The target was xanthine-guanine phosphoribosyltransferase from Helicobacter.

Target sequence: MRLYYGYNEFRQDVVDLAKMVEANFKPQAIVSILRGGMTLAHFLGLYWDMKEVYAINASSYSTDRKQGELHIENIPQLKPAHKEILVVDEIVDSGRSFLGVMEILKQRYPDAHFKSAVLFAHKGAHFQADYTLKEATSWIDFFWEVDTQGDYIA

Starting minibinder sequence: SNYERREAALEVVRKTVKEVVNDDDIFFIIVEEFKDGKPVITVNFMQDTRKYKDELRDKLRETLGTFNADVTVTEDKDGRLTAVVILN

Structure prediction before any mutation:
């Protein structure tokens, strides 16, 4: 079964996630894992009136081997004065991409403090983001992915 | 172009790494960049991989022989390898 995640639910969820983060963390910049995190990062940046919204490209290379690999491009040039960084994505499935991105960012910026936020995490996921708004129990069709596909049928 | 050179080298690097570090439990992260105008490919291992250090360095130099590549492989205090490939 597929669940549609529309704009009206999303806009409330952005506010709820932002408030969850604000309770104990004050981000000075956002790094979005592309592409999935882009929409969330954009709206969080606007919500906080924050111009420091960055992106990093990360993808798993498809292979028939069991050995895992992650490809990263476009590590952002963060400002040295900004030490509190929120890394965002829409959903955590296995968490390998998130873990890999966090590791590379920490290596590049060892003096910065990185925290992670997602809208959804699958039940039983190994990686636990610092902030998770909702649990996903099925496949989610995010509006920004499906609304332009022409024949999406609920 | 330097972009095309990096993409071609990337496929060689991926194949070489998988041949040398042929262990399903080992996870690696490839970072692709340009530094000082030169293509750079960095392979970061997330586990103790020190036993592969010399073989990985030597094999990467061999398989990248046509790319005018500088290859270095270092290890951190936990034995995790980092391979840096710079195309000149």
């Amino acid at each position: 079964m597929r669940l549609y995640y529309g704009y009206n639910e999303f806009r409330q969820d952005v506010v709820d996630l932002a408030k969850m983060v604000e309770a104990n963390f004050k981000p000075q910049a956002i790094v979005s894992i592309l592409r999935g995190g882009m929409t969330l990062a954009h709206f969080l940046g606007l919500y906080w009136d924050m111009k420091e919204v960055y992106a990093i490209n990360a993808s798993s290379y498809s292979t028939d081997r069991k050995q895992g690999e992650l490809h990263i491009e476009n590590i952002p040039q963060l400002k040295p004065a900004h030490k509190e960084i929120l890394v965002v994505d829409e959903i955590v499935d296995s968490g390998r991409s998130f873990l890999g991105v966090m590791e590379i960012l920490k290596q590049r910026y060892p003096d910065a403090h990185f925290k992670s936020a997602v809208l959804f995490a699958h039940k039983g996921a190994h990686f636990q983001a610092d902030y998770t708004l909702k649990e996903a129990t099925s496949w989610i069709d995010f509006f920004w992915e499906v609304d332009t596909q022409g024949d999406y049928i609920a | 172009s330097n972009y095309e050179r990096r993409e071609a080298a990337l496929e060689v690097v991926r194949k070489t790494v998988k041949e040398v570090v042929n262990d399903d439990d080992i996870f690696f992260i490839i970072v692709e960049e340009f530094k000082d105008g030169k293509p750079v490919i960095t392979v970061n291992f997330m586990q103790d991989t020190r036993k592969y250090k010399d073989e990985l360095r030597d094999k990467l130099r061999e398989t990248l022989g046509t790319f005018n590549a500088d290859v270095t492989v270092t290890e951190d205090k936990d034995g995790r390898l980092t391979a840096v490939v710079i195309l000149n």

All structures and binding effects described here were computed rather than measured.

## Trial 1

D24F+F27L+R80M ranked far worse than the starting design, which remained the baseline. In a binder loop, Phe24 kept the contact with target Lys66 and added Gln67, but Leu27 lost the packing that Phe27 had made against target Arg96. On the binder's fourth strand, neutral Met80 could not replace the salt bridge from Arg80 to target Glu103. Either loss may have contributed.

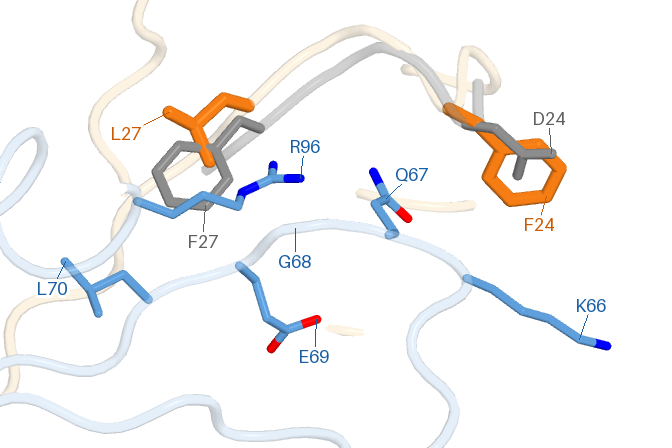
F27L and D24F near target Lys66, Gln67, Gly68 and Arg96, with old side chains in gray, new ones in orange and target residues in blue. These views use one predicted model apiece and draw its polar contacts as dashes; some don't hold up in repeat predictions, and the text doesn't count them.

## Trial 2

With L10E+F27I, predicted affinity decreased sharply. Glu10, in the binder's first helix, still lay against target His71 and gained a hydrogen bond to Tyr61. Binder Ile27 only grazed target Gly68 and Arg96, where the phenylalanine had packed, and binder Arg14 lost touch with His71. The new hydrogen bond was evidently no guarantee of improvement.

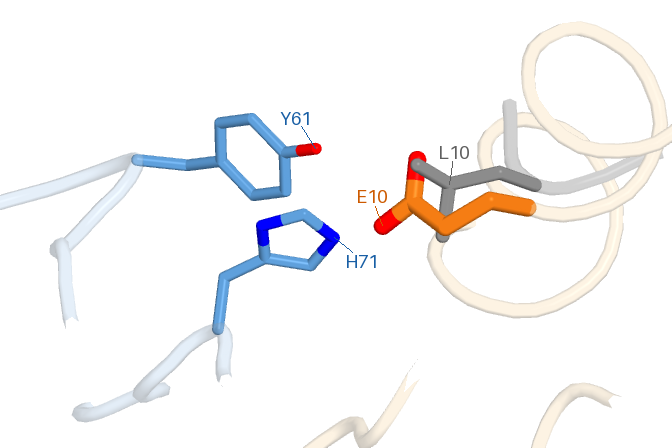
L10E beside target Tyr61 and His71.

## Trial 3

The calculation disfavored R14Q+I30M+M46Q. The binder's helical Arg14 had rested against target Tyr61, Glu69 and His71, forming a salt bridge with the glutamate. Shorter, neutral Gln14 reached only Glu69, with a hydrogen bond replacing the charge pair. Binder Met30 preserved the contacts of Ile30, while Gln46 largely gave up the methionine's packing against target Glu103.

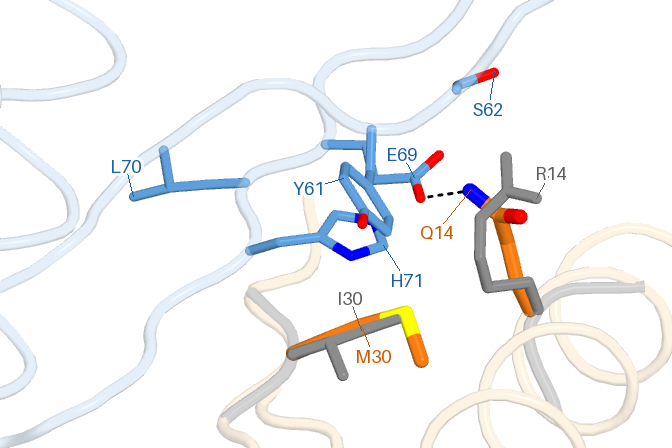
R14Q and I30M with target Tyr61, Glu69, Leu70 and His71.

## Trial 4

Computed binding went down steeply for L10W+R14M+D24N. Binder Trp10 and Asn24 kept their respective target partners, His71 and Lys66. Met14 still touched target Glu69 but lost the salt bridge and the packing against Tyr61 and His71. Together with trial 3, this suggested that a long, positive side chain suited binder position 14, though neither trial isolated it.

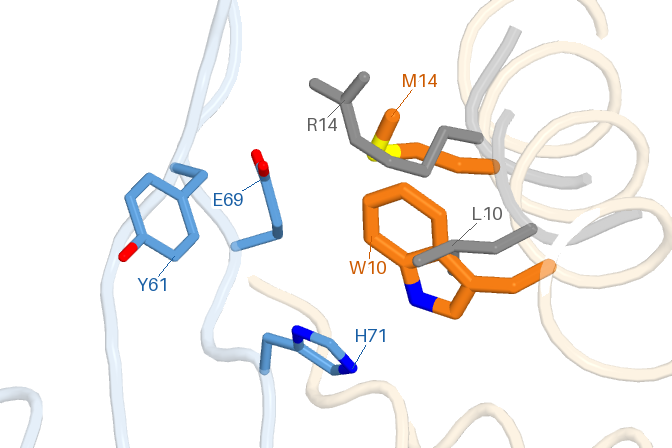
R14M and L10W near target Tyr61, Glu69 and His71.

## Trial 5

E7P+E33V ranked far below the baseline. Replacing binder Glu7 removed a negative charge close to target Glu73, but put proline, which cannot donate a backbone hydrogen bond, inside a helix. On the binder's first strand, Val33 lost the salt bridge from Glu33 to target Arg108. Helix strain, the missing charge pair or both may have outweighed any relief from repulsion.

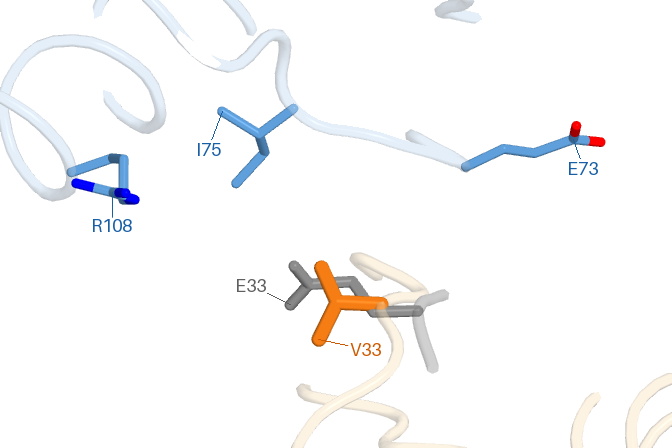
E33V with target Glu73, Ile75 and Arg108.

## Trial 6

I30H+E33D was strongly disfavored by the calculation. In the baseline, binder Ile30 had made backbone hydrogen bonds to target Leu70 and Ile72 and packed against His71, while Glu33 paired with target Arg108. The variant could not be placed reliably, so its contacts were unknown. Histidine generally suits a strand less well than isoleucine, and aspartate has less reach than glutamate, but these explanations remained conjecture.

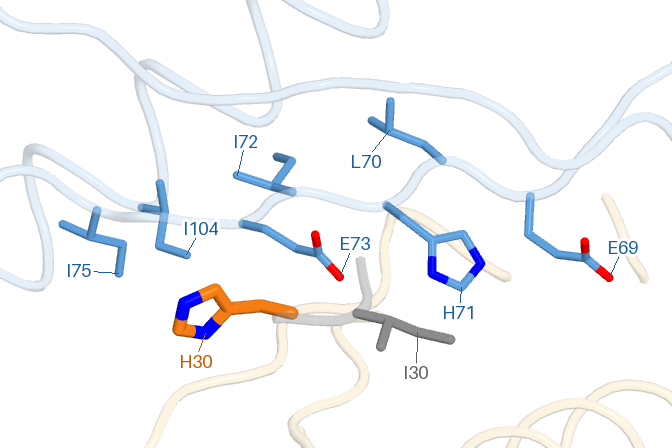
I30H with target Leu70, His71 and Ile72.

## Trial 7

Predicted affinity decreased with L10S+I29W+M46H. Binder Ile29 had fitted against target Leu70, Ile72, Gly100 and Ile104, a nonpolar patch spanning a strand and a helix. Trp29 exchanged Ile104 for Glu103, and neighboring binder Phe28 lost its backbone bond to target Leu70, suggesting that the bulky ring disturbed strand pairing. Binder Ser10 only brushed the target, and position 46 shifted its contact from target Glu103 to Leu99.

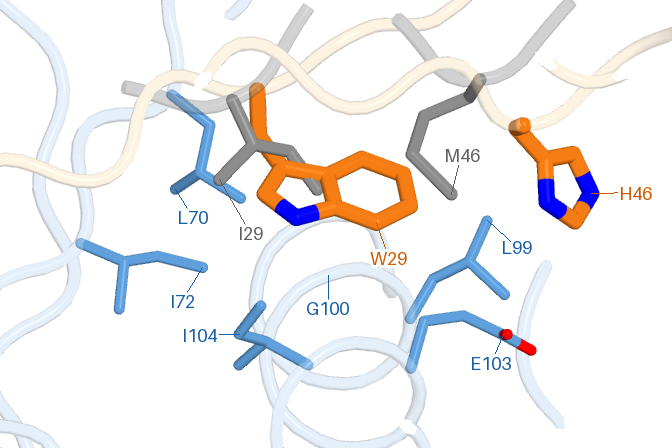
I29W and M46H among target Leu70, Ile72, Leu99, Glu103 and Ile104.

## Trial 8

M46F+R80E ranked worse. Binder Phe46 packed against target Glu103 as methionine had, but reversing the charge at binder position 80 removed the salt bridge to that glutamate. As in trial 1, the result was consistent with a preference for positive charge opposite this acidic spot on the target helix.

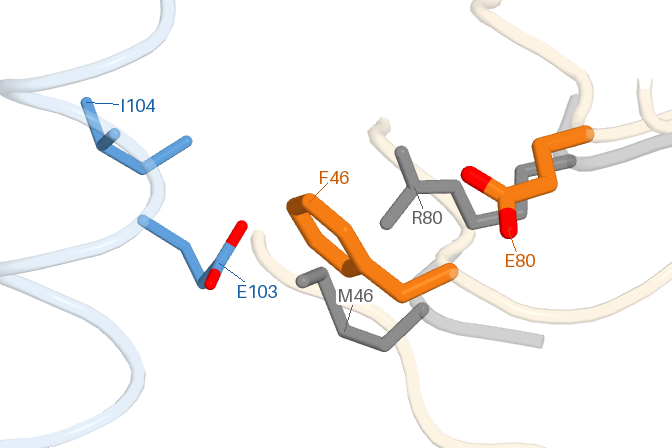
M46F and R80E beside target Glu103 and Ile104.

## Trial 9

For L10D+E11L+M46F, computed binding went far down. In the binder helix, Asp10 kept only a faint contact with target His71, and Leu11 lost the glutamate's marginal contact with Tyr61. Binder Phe46 stayed against target Glu103, while Val31 lost target Ile75. These modest changes did not readily explain so large a drop, and aspartate's low helix propensity may have played a part.

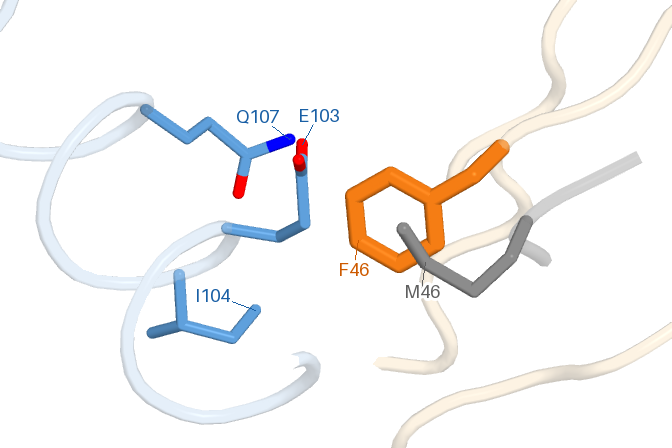
M46F near target Glu103, Ile104 and Gln107.

## Trial 10

The calculation heavily disfavored F27D+F28I+V31Y. Binder Asp27 replaced aromatic packing with a salt bridge to target Arg96 and a hydrogen bond to the Gly68 backbone. Ile28 retained its backbone bonds but lost target Gln67. Tyr31 added target Ile72, while binder Ile29 lost Leu70 and binder Asn44 traded packing against Ile104 for a hydrogen bond to Gln107. Polar groups must shed water to pair, so the new bonds perhaps failed to repay the lost packing.

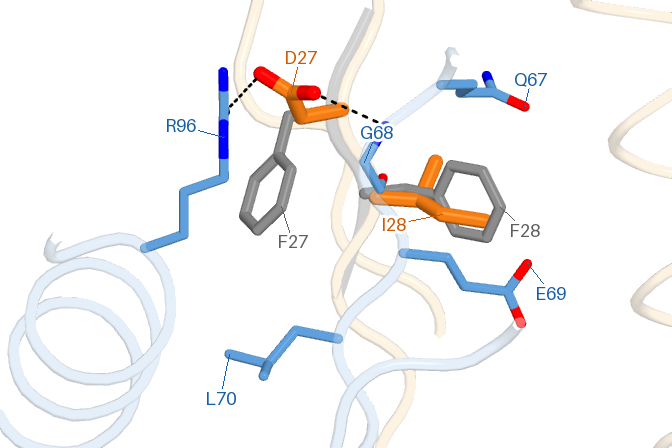
F28I and F27D with target Gln67, Gly68, Glu69 and Arg96.

## Trial 11

K18L+F27I left predicted affinity about unchanged, and the starting design remained the baseline. Helical binder position 18 exchanged a salt bridge with target Glu69 for packing against Arg65, and position 27 moved from target Gly68 and Arg96 to Gln67. Binder Phe28 lost its backbone bonds to the target, but Asp23 and Ile26 gained backbone hydrogen bonds to target Arg65, possibly compensating. F27I, also present in trial 2, was thus tolerable in this setting.

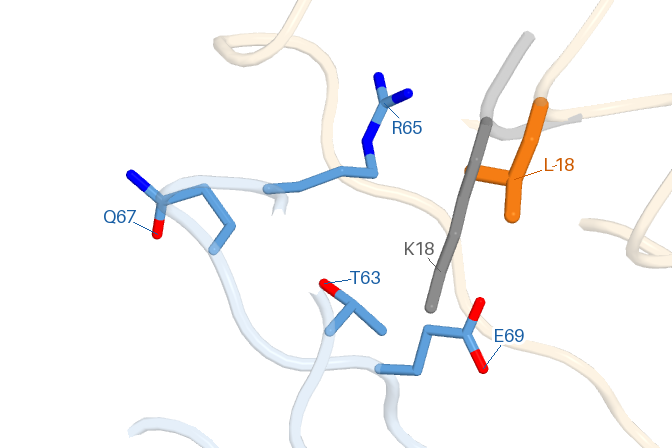
K18L near target Arg65, Gln67 and Glu69.

## Trial 12

N2Q+L10V+T82V ranked better and became the baseline. Binder positions 2, in the first helix, and 82, in the fourth strand, had no persistent target contact before or after. Val10 touched target His71 less than leucine had, and binder Arg14 lost that contact, so the interface did not explain the gain. Valine at 82 might have stabilized the binder's own sheet, but no substitution could be credited individually.

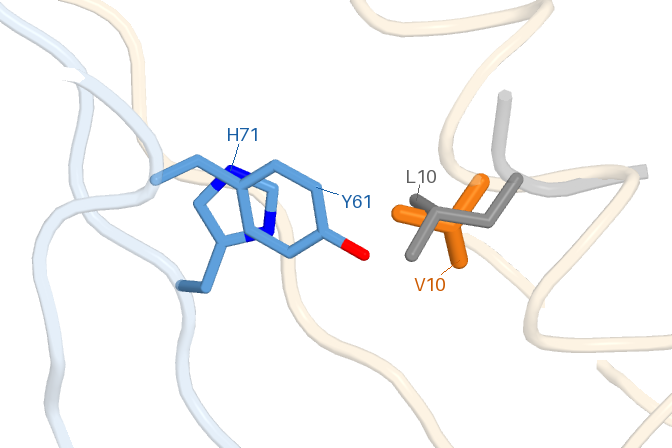
L10V beside target Tyr61 and His71.

## Trial 13

Adding I26K+I29K+M46L to the new baseline sent computed binding sharply down. No dependable placement of the variant emerged. Beforehand, binder Ile26 had skimmed target Gln67 and Gly68, Met46 had rested against target Leu99 and Glu103, and Ile29 had occupied the nonpolar patch. The cost of burying a charged lysine in that patch was a plausible, unproven cause.

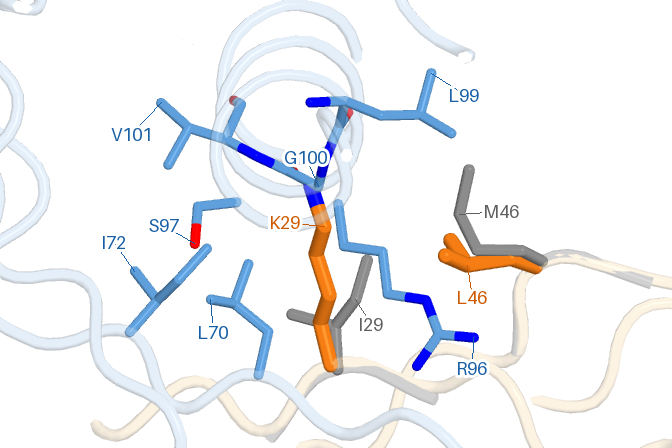
I29K and M46L laid onto the earlier design's pose, with target Leu70, Ile72, Leu99 and Gly100.

## Trial 14

F28L+E32P ranked about level with the baseline and was not kept. Binder Leu28 reproduced the contacts of Phe28. Further along the strand, Pro32 lost the hydrogen bond to target His71 and the backbone bond to Ile72, but also removed a negative charge beside Glu73. That relief may have balanced the losses, along with new contacts from binder Ile26, Ile30 and Asn44 to target Gln67, Glu69 and Gln107, respectively.

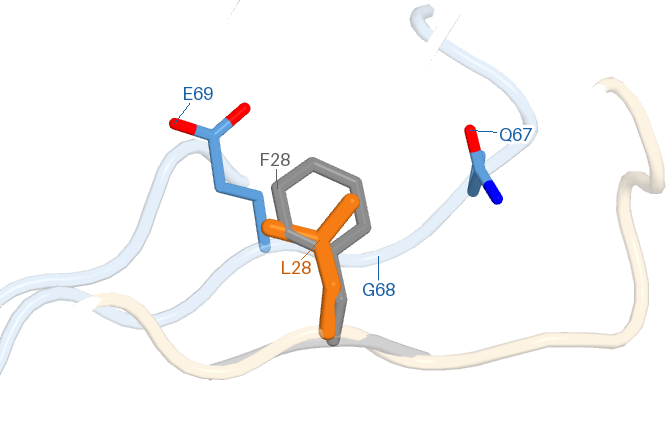
F28L with target Gln67, Gly68 and Glu69.

## Trial 15

With F28V+E32Q, predicted affinity increased, and both substitutions joined the baseline. Binder Gln32 kept the glutamate's bonds to target His71 and Ile72 and its packing against Glu73, without the like charge. Val28 kept the backbone bond to target Leu70 but lost the one to Gly68, along with packing against Gln67 and Glu69. Target Glu69 gained contact with binder Ile30 and lost its salt bridge to Lys18. Removing repulsion while preserving the bonds at position 32 was a reasonable explanation, although valine's preference for strands could also have helped.

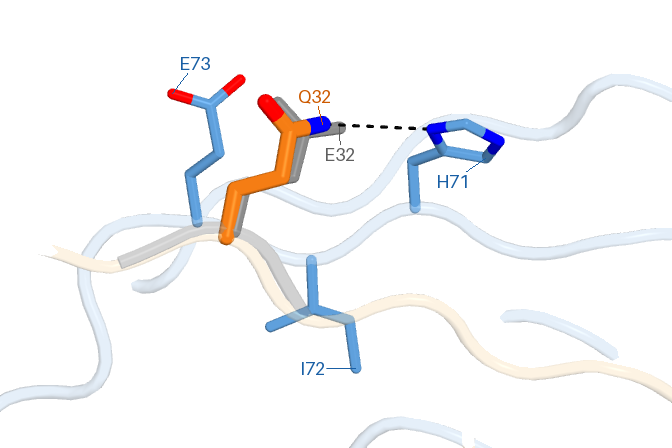
E32Q beside target His71, Ile72 and Glu73.

## Trial 16

K18N+D25S made no appreciable difference to computed binding, and the baseline stood. Binder Lys18 had been lying against target Asp64, whereas Asn18 hydrogen-bonded to Arg65. In the binder loop, Ser25 grazed target Gln67, where aspartate had made no lasting contact. Binder Arg14 also regained packing against target Tyr61 and His71, without a net benefit.

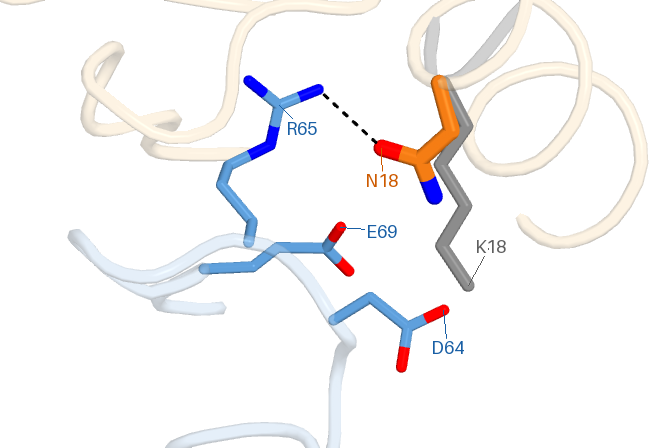
K18N near target Asp64, Arg65 and Glu69.

## Final design

The best design came from trial 15 and carried N2Q+L10V+F28V+E32Q+T82V. It ranked far better than the start, and its interface was predicted with confidence.

Final sequence: SQYERREAAVEVVRKTVKEVVNDDDIFVIIVQEFKDGKPVITVNFMQDTRKYKDELRDKLRETLGTFNADVTVTEDKDGRLVAVVILN

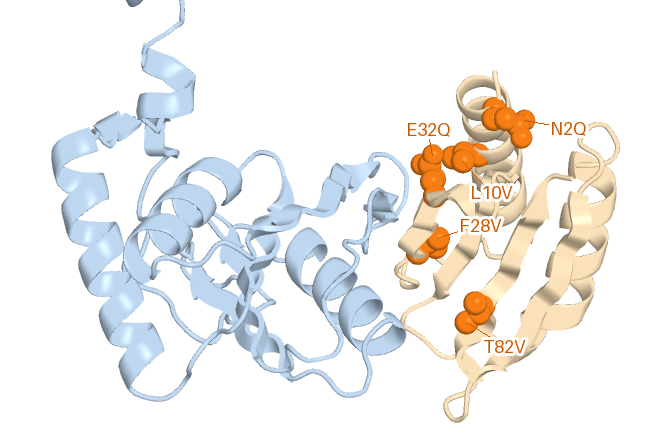
The whole final complex, with the target in pale blue, the binder in pale orange and side chains that differ from the start as orange spheres.

## What the predictions favored

The predictions favored a binder strand, residues 28 to 32, paired through its backbone with target Leu70 and Ile72. Branched nonpolar side chains suited it: Ile29 and Val31 covered target Ile72, Ile75, Gly100 and Ile104, while Ile30 faced Glu69 and His71. Position 28 needed no aromatic ring, and the best design placed a neutral hydrogen-bonding residue at 32, beside acidic target Glu73.

Around that strand, the favored design kept complementary charges, with binder Arg6, Glu33 and Arg80 opposite target Glu73, Arg108 and Glu103. It also retained binder Arg14, Phe27 and Met46, packed against target Glu69, Arg96 and Glu103. Valine sufficed at binder position 10.

Disfavored binder variants included those with a charged or bulky residue at 29, histidine at 30, proline in the first helix, a polar residue or tryptophan at 10, or replacements of Arg14, Glu33 or Arg80. Because substitutions always came in groups, these were inferred cautions rather than isolated effects.